Tuning a helical minibinder against a Streptomyces crystallin-like protein

The target is a killer toxin-like beta/gamma crystallin domain-containing protein from Streptomyces. Its site combines strands rich in aromatic side chains with neighbouring loops, whose backbone offers partners for hydrogen bonds. The binder is a minibinder of 64 residues in three helices.

Target sequence: MNGSIARRALRFAGVTGVALAATVATALPAHAINRVDCGERSDFLYFEVDGVNPCFANAGTIDVAIYGVGWMNTGNNEVSFTYRTVLGGPQWDWGRLPKWYAFDLGLASGSPSGKVHKIERITIY

Starting binder sequence: QSYEKYFKASSLKQLRRNIKIPLEMLAKMIRESKNPQERKFAISRYKILAKMLEEVEEELEAEQ

Modelled complex:
Amino acid sequence: MNGSIARRALRFAGVTGVALAATVATALPAHAINRVDCGERSDFLYFEVDGVNPCFANAGTIDVAIYGVGWMNTGNNEVSFTYRTVLGGPQWDWGRLPKWYAFDLGLASGSPSGKVHKIERITIY
Amino acid sequence: QSYEKYFKASSLKQLRRNIKIPLEMLAKMIRESKNPQERKFAISRYKILAKMLEEVEEELEAEQ
Repeated sequence: MNGSIARRALRFAGVTGVALAATVATALPAHAINRVDCGERSDFLYFEVDGVNPCFANAGTIDVAIYGVGWMNTGNNEVSFTYRTVLGGPQWDWGRLPKWYAFDLGLASGSPSGKVHKIERITIY
Repeated sequence: QSYEKYFKASSLKQLRRNIKIPLEMLAKMIRESKNPQERKFAISRYKILAKMLEEVEEELEAEQ
């Protein structure tokens, strides 16, 4: 069946596709929020967990699954996050917290264990 | 001090502010949670924080 139209379309599409593929915006913002090693730094957003404690830097919003959270410190960041205090419970939104806010999240939760069950979304401003 | 176990703050005024934040969240949980065990522990923790806030207010008043 007709192959000449397909061949011309493929050549034109190939040139156009190569140019468009070269312009695909996969770049992250210069300061996109990301998980970092805590190291010995105290200026990151920090959550205490069992195992390797996660830290976060840079402005943005990230979806996460951080379980069994005790202490936290916002570090040099203004932060909000969503969380659940218990398995199968409702999601809560911890509004914009100031920099250098250090607190035992278990005390501000309805969790029987004294640890927040799960953090689900983090925003650093 | 009873609050040092749960909060890190550089002054009594900062501590007062830092205690009020979770009190508001716990009050919301008590009002809105459909999970009975979550509400039970939120009530217990609210009482603990409210007592800490009272102690901090008394210490601030004594400094004046």

Nothing here has been measured in the laboratory, and all structures and changes in binding are computed. Residues belong to the binder unless marked as the target's.

At the start, Tyr6 and Lys8 in the first helix pair their backbone with that of target Asp104 and Ala102. The second helix lies across target Trp92, Trp94, Tyr101 and Phe103. From the third, Glu38 hydrogen bonds to target Thr85 and Trp92, and Arg45 to the backbone of target Gly106 and Ser111.

The first design puts histidine in place of Glu38, and the result is a large predicted loss. The histidine still hydrogen bonds to target Thr85 and adds a bond to the backbone of target Ser109, but it only rests against target Trp92. Arg45 also loses both its backbone bonds, so the cost may extend beyond the swapped position.

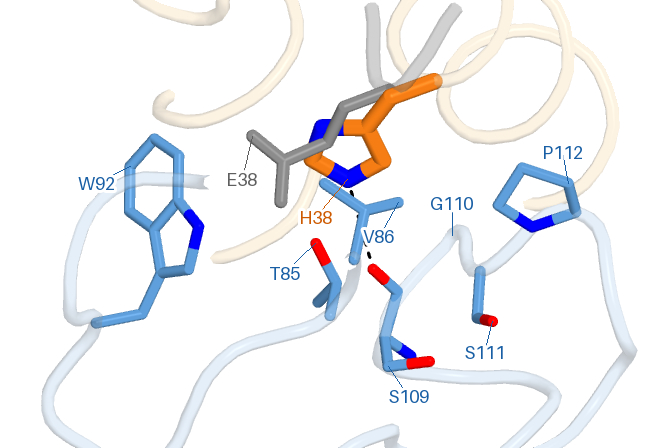
Histidine in place of Glu38 near target Thr85, Trp92 and Ser109, with the old side chain gray, the new one orange and target residues blue. These views use one predicted model apiece and draw its polar contacts as dashes; only those that persist from model to model count as bonds in the text.

Tyrosine in place of Lys5 and proline in place of Glu32, again on the starting binder, give a large predicted loss. Position 5 only grazes the target either way, and position 32 stays against target Trp92. However, Lys28 leaves that ring and Arg45 loses its bond to target Gly106. Proline lacks the amide hydrogen a helix uses and may distort the second helix, though neither swap is tested alone.

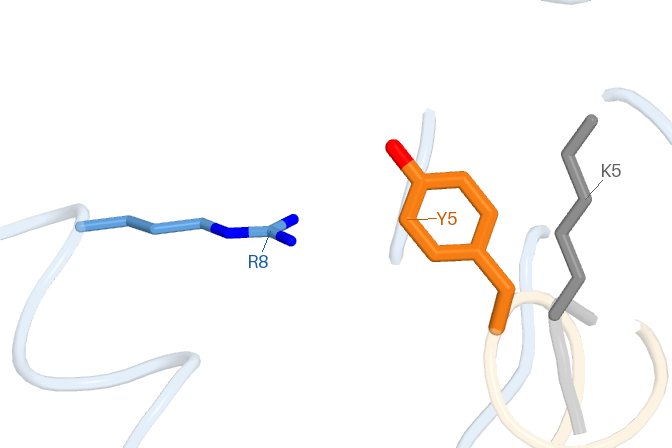
Tyrosine in place of Lys5, with target Arg8.

The next design has phenylalanine in place of Lys8 and methionine in place of Pro22, and it shows a predicted loss. Phe8 still touches target Trp71 but no longer pairs its backbone with target Ala102. Met22 meets the same partners as proline, target Trp94, Phe103 and Ala108, so its extra length may simply crowd them.

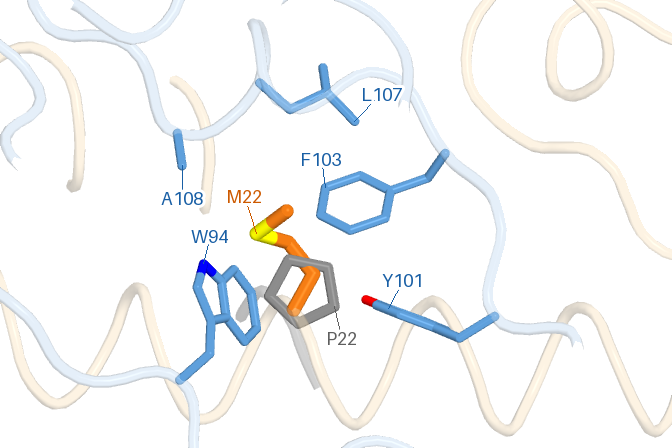
Methionine in place of Pro22, among target Trp94, Phe103 and Ala108.

Serine in place of Lys8 brings a predicted gain, making this the best design so far. Serine has no lasting target contact, and the backbone pairings at positions 6 and 8 disappear. Instead, Tyr6 settles against target Trp71, Ile19 replaces Phe7 on target Phe103, and Gln14 bonds to the backbone of target Trp100. The small side chain seems to let the binder seat differently, and it is carried forward.

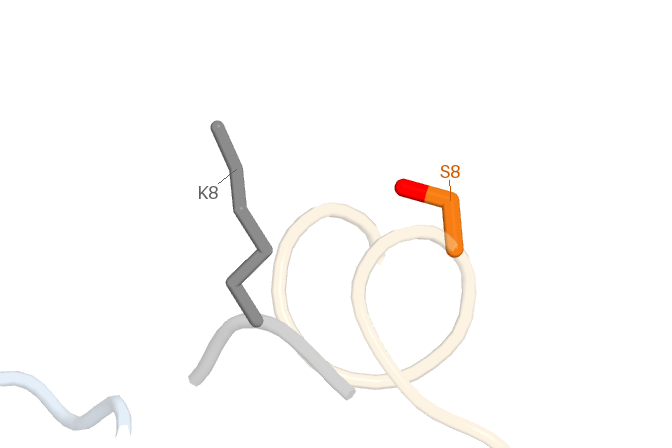
Serine in place of Lys8, with the old binder laid onto the new pose and no target residue close enough to draw.

With isoleucine in place of Gln14, methionine in place of Ile19 and valine in place of Met25, predicted binding is about unchanged. Position 14 gives up its bond to target Trp100, Met19 stays on target Phe103, and Val25 keeps target Trp94 but misses target Trp92. Unless these second-helix swaps offset each other, the missing contacts matter little. None of the swaps is kept.

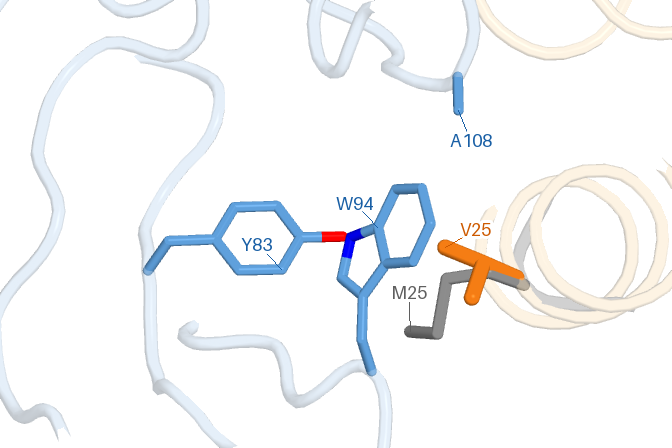
Valine in place of Met25 near target Tyr83, Trp94 and Ala108, with the old binder laid onto the new pose.

Tryptophan in place of Asn18, histidine in place of Asn35 and isoleucine in place of Leu49 yield no clear predicted gain or loss. Trp18 trades a bond to the backbone of target Ala102 for contact with target Trp100. His35, in a loop, reaches target Val86, while Ile49 keeps target Leu107 but loses target Phe103. These exchanges may roughly cancel, and the best design so far stands.

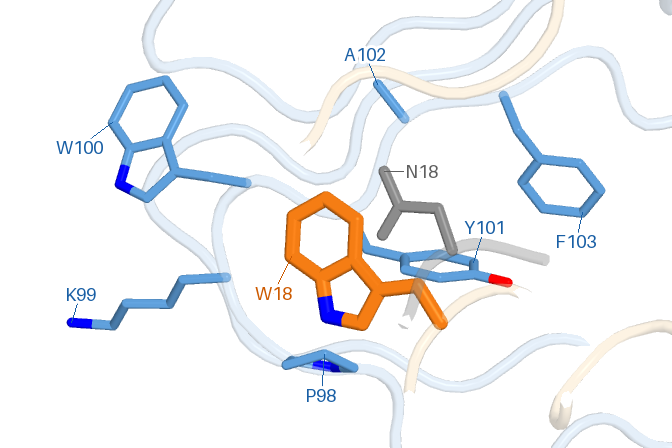
Tryptophan in place of Asn18, beside target Trp100, Tyr101 and Ala102.

Glutamate in place of Gln14 comes next, with alanine in place of Ile48, and the predicted loss is large. Ile48 only brushes target Leu107, so alanine removes little direct contact. Glu14 loses the bond to the backbone of target Trp100, and the first helix returns to its original backbone pairing. Isoleucine at position 14 loses the same bond without evident cost, which casts suspicion on the negative charge or on Ala48.

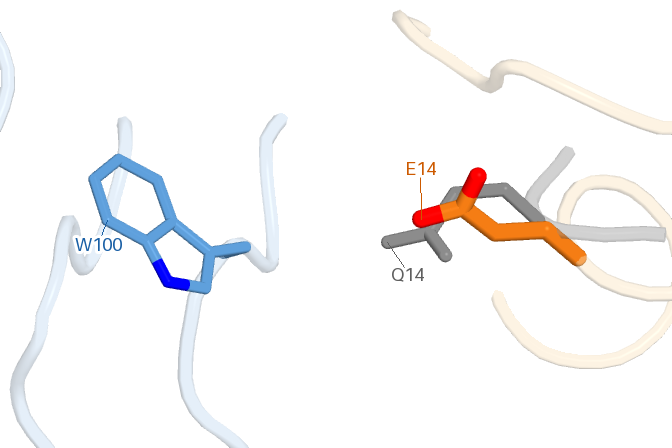
Glutamate in place of Gln14, with target Trp100.

Isoleucine in place of Asn18 and valine in place of Glu38 produce a large predicted loss. The complex cannot be modelled reliably, so the new contacts are unknown. Both swaps remove side chains able to hydrogen bond, at positions facing target Ala102 and target Thr85 and Trp92 respectively, and both add beta-branched residues that can fit awkwardly in helices.

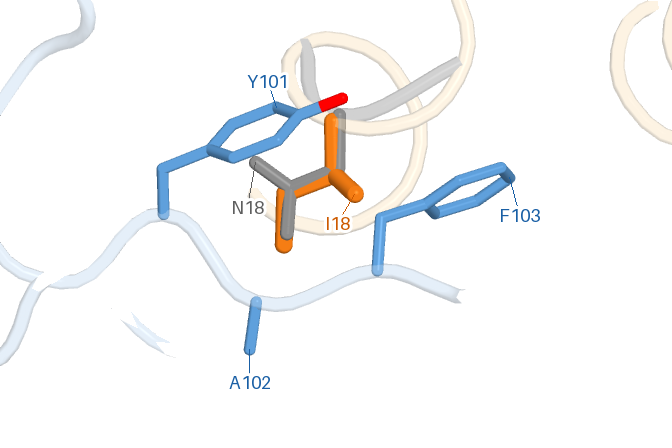
Isoleucine in place of Asn18 near target Tyr101, Ala102 and Phe103, with the variant laid onto the earlier pose.

A design with methionine in place of Leu26 and phenylalanine in place of Glu38 suffers a large predicted loss, with no trustworthy placement on the target. Beforehand, Leu26 rests on target Ala108 and Ser109, and Glu38 fits among target Thr85, Pro90 and Trp92. A bulky nonpolar ring may suit that partly polar spot poorly, but the methionine could contribute too.

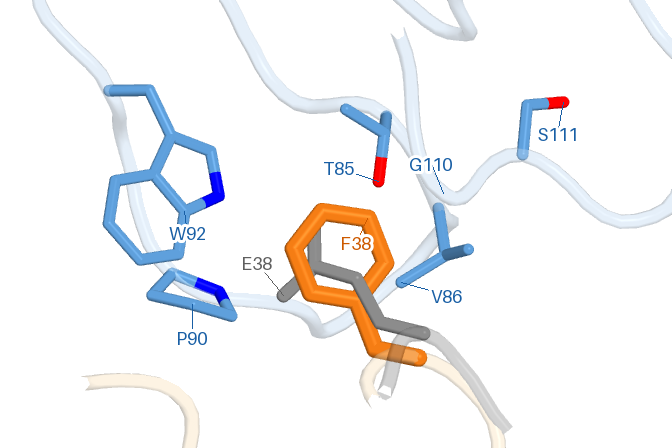
Phenylalanine in place of Glu38 near target Thr85, Pro90 and Trp92, with the variant laid onto the earlier pose.

Putting leucine in place of Met25 and lysine in place of Ser33 leads to a large predicted loss. Met25 and the loop residue Ser33 both touch target Trp92 before the swaps, and afterwards the binding geometry is too uncertain to explain the result. Since valine is tolerated at position 25, the long, charged lysine is a reasonable suspect.

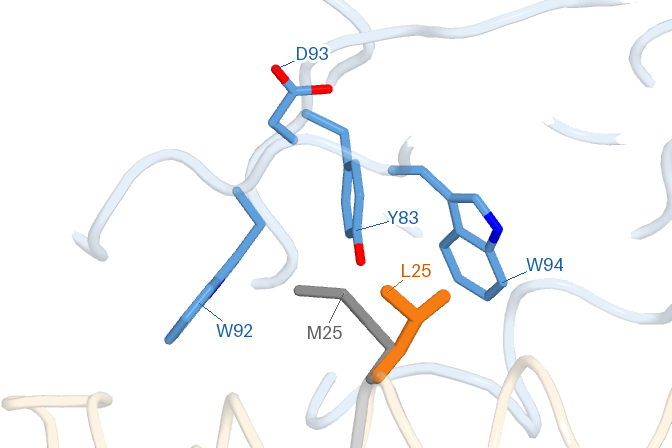
Leucine in place of Met25 near target Trp92 and Trp94, with the variant laid onto the earlier pose.

For phenylalanine in place of Pro22 and tryptophan in place of Leu49, the prediction is a large loss. Phe22 finds no partners beyond those of proline, and Trp49 loses leucine's hold on target Phe103 and Leu107. The first helix also reverts to its original backbone pairing. One or both rings are probably too big for the space.

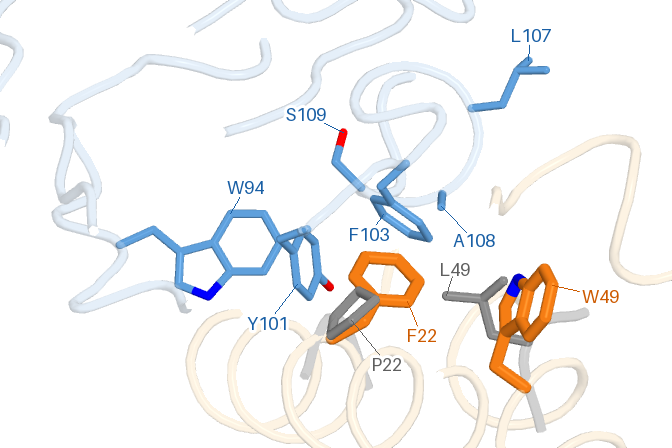
Phenylalanine in place of Pro22 and tryptophan in place of Leu49, with target Trp94, Phe103, Leu107 and Ala108.

Alanine in place of Pro22 and histidine in place of Met29 deliver a predicted gain, and both join the best design so far. Ala22 lets go of target Trp94 but keeps target Phe103 and Ala108. His29 stays against target Tyr83 and Trp92 and adds a hydrogen bond to the tyrosine. Farther away, Lys5 forms a salt bridge with target Glu48, and Arg17 bonds to the backbone of target Lys99. A more regular helix, the new histidine bond or both could account for the gain.

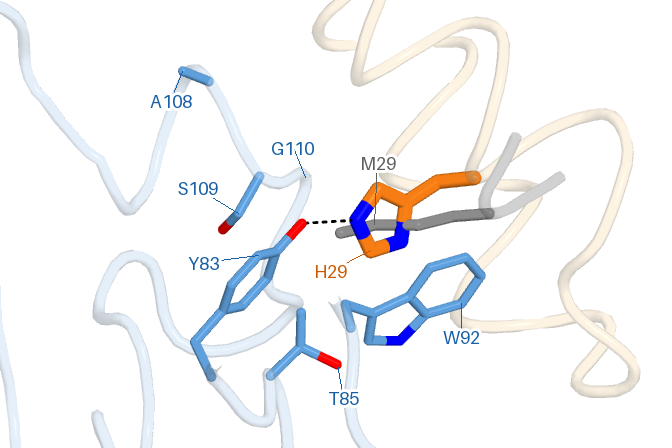
Histidine in place of Met29, among target Tyr83, Thr85, Trp92 and Ser109.

Histidine in place of Met25 leaves predicted binding about level and is not retained. Where methionine simply leans on target Trp94, histidine hydrogen bonds to it and to target Tyr83. Lys28 gains a salt bridge with target Asp93, while Glu38 loses its bond to target Thr85. The new bonds may only repay that loss and the cost of stripping water from polar groups.

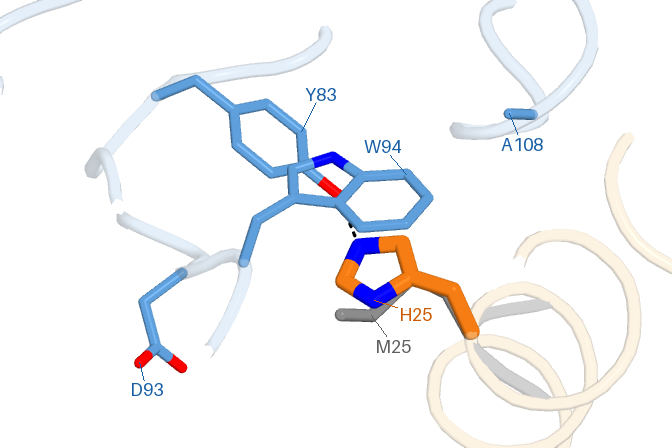
Histidine in place of Met25 near target Tyr83, Asp93 and Trp94, with the old binder laid onto the new pose.

Glutamate in place of Gln14, this time alone, causes a large predicted loss. Either residue only skims target Trp100, so local contacts do not explain it. The first helix shifts, however: Lys5 loses its salt bridge, Lys5 and Tyr6 leave target Trp71, and Tyr6 resumes backbone pairing with target Asp104. A negative charge here seems to favor the original seating.

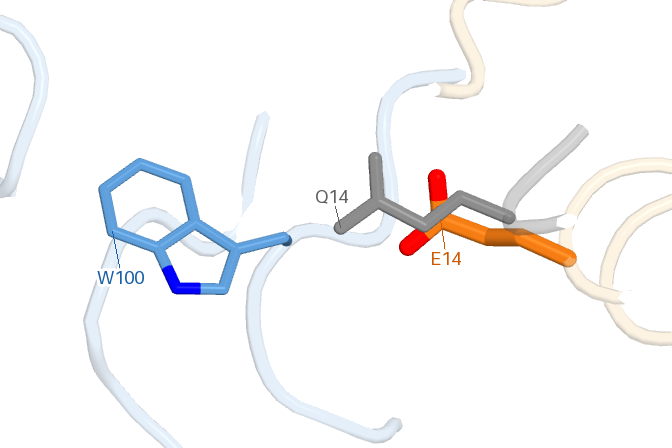
Glutamate in place of Gln14, beside target Trp100.

Arginine in place of Lys5, isoleucine in place of Glu32 and methionine in place of Phe41 together earn a predicted gain, and all are carried forward. Arg5 preserves the salt bridge with target Glu48 and the contact with target Trp71. Ile32 offers target Trp92 a nonpolar neighbour, plausibly a better match than a carboxylate. Met41 has less contact with target Pro112 than phenylalanine does, while Gln37 meets that proline and His29 reaches target Ser109 and Gly110. No single swap can be given the credit.

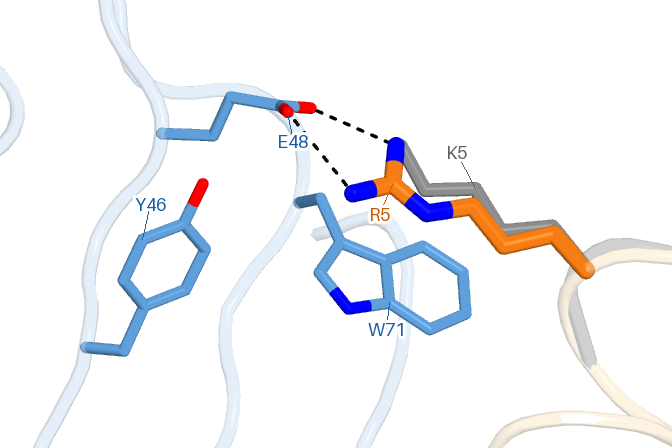
Arginine in place of Lys5, with target Tyr46, Glu48 and Trp71.

Glutamine in place of Tyr6, valine in place of Gln14 and leucine in place of Glu38 result in a large predicted loss, without a dependable model of the complex. The swaps remove the ring that lies on target Trp71 and Phe103 and the carboxylate facing target Thr85. Either removal could be costly, whereas valine resembles the isoleucine tolerated earlier at position 14.

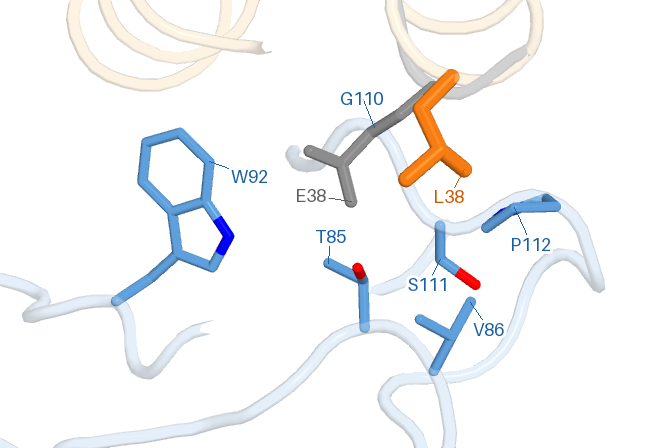
Leucine in place of Glu38 near target Thr85, Trp92 and Gly110, with the variant laid onto the earlier pose.

With isoleucine in place of Met41 and serine in place of Arg45, the predicted loss is large and the binder's position is uncertain. Met41 has little contact to lose, but Arg45 bonds to the backbone of target Gly106, Ser109 and Ser111. Serine is too short to span that loop, making it the likelier cause.

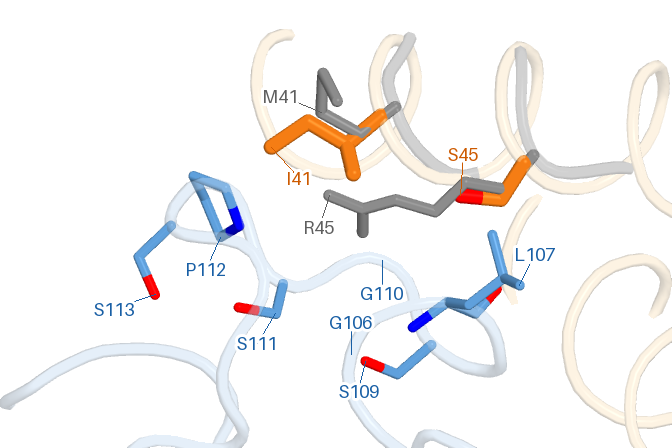
Serine in place of Arg45 and isoleucine in place of Met41 near target Gly106, Ser109, Ser111 and Pro112, with the variant laid onto the earlier pose.

Pairing glutamate in place of Gln14 with methionine in place of His29 gives a large predicted loss. Met29 still touches target Tyr83 but makes no hydrogen bond to it. Glu14 again hardly meets the target, yet Arg5 parts from target Glu48 and Trp71. Because glutamate alone produces a similar shift, the value of the histidine bond remains unresolved.

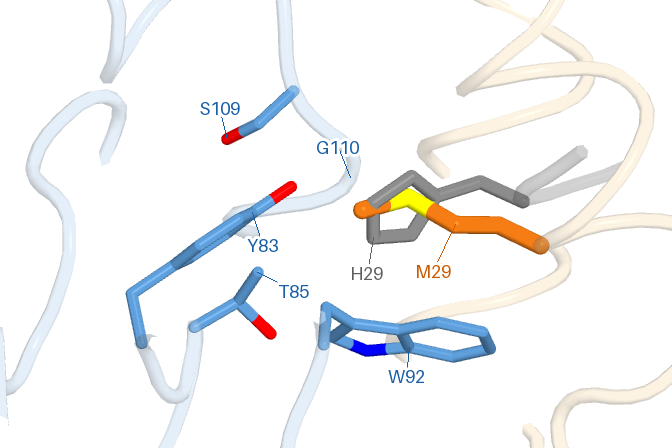
Methionine in place of His29, among target Tyr83, Trp92 and Ser109.

The best design overall carries Arg5, Ser8, Ala22, His29, Ile32 and Met41. It shows a large predicted gain over the start, and its interface is modelled with confidence.

Final binder sequence: QSYERYFSASSLKQLRRNIKIALEMLAKHIRISKNPQERKMAISRYKILAKMLEEVEEELEAEQ

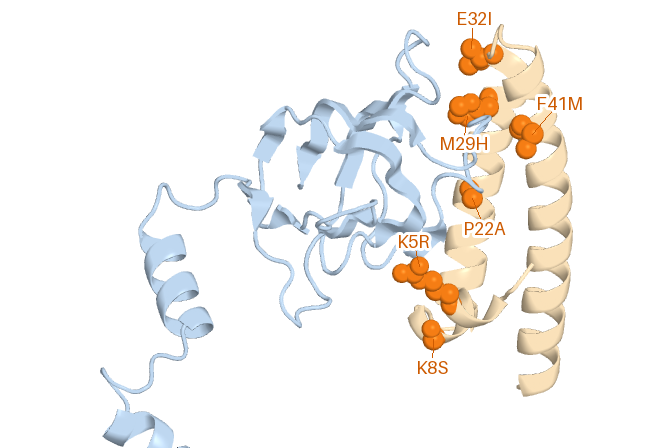
The whole final complex, with the target pale blue, the binder pale orange and side chains that differ from the start as orange spheres.

Against this target, the predictions favor a second helix that covers the aromatic surface with nonpolar side chains: Ile19 on target Phe103, Ile21 and Met25 on target Trp94, and Ile32 on target Trp92. A small residue at position 22 and a hydrogen-bonding ring at 29, facing target Tyr83, are favored as a pair. In the first helix, the preferred arrangement has serine at 8, Tyr6 against target Trp71 and a positive side chain at 5 beside target Glu48. The third helix does best with glutamate at 38, arginine at 45 reaching the target's loop backbone, and a medium aliphatic residue at 49 on target Leu107.

The predictions argue most directly against glutamate at 14 and histidine at 38. Every other design replacing Glu38 also loses, although its bond to target Thr85 alone does not explain why. With less certainty, because the swaps come in combination, the predictions disfavor bulky residues at 22, tryptophan at 49, proline at 32, lysine at 33 and a short side chain at 45.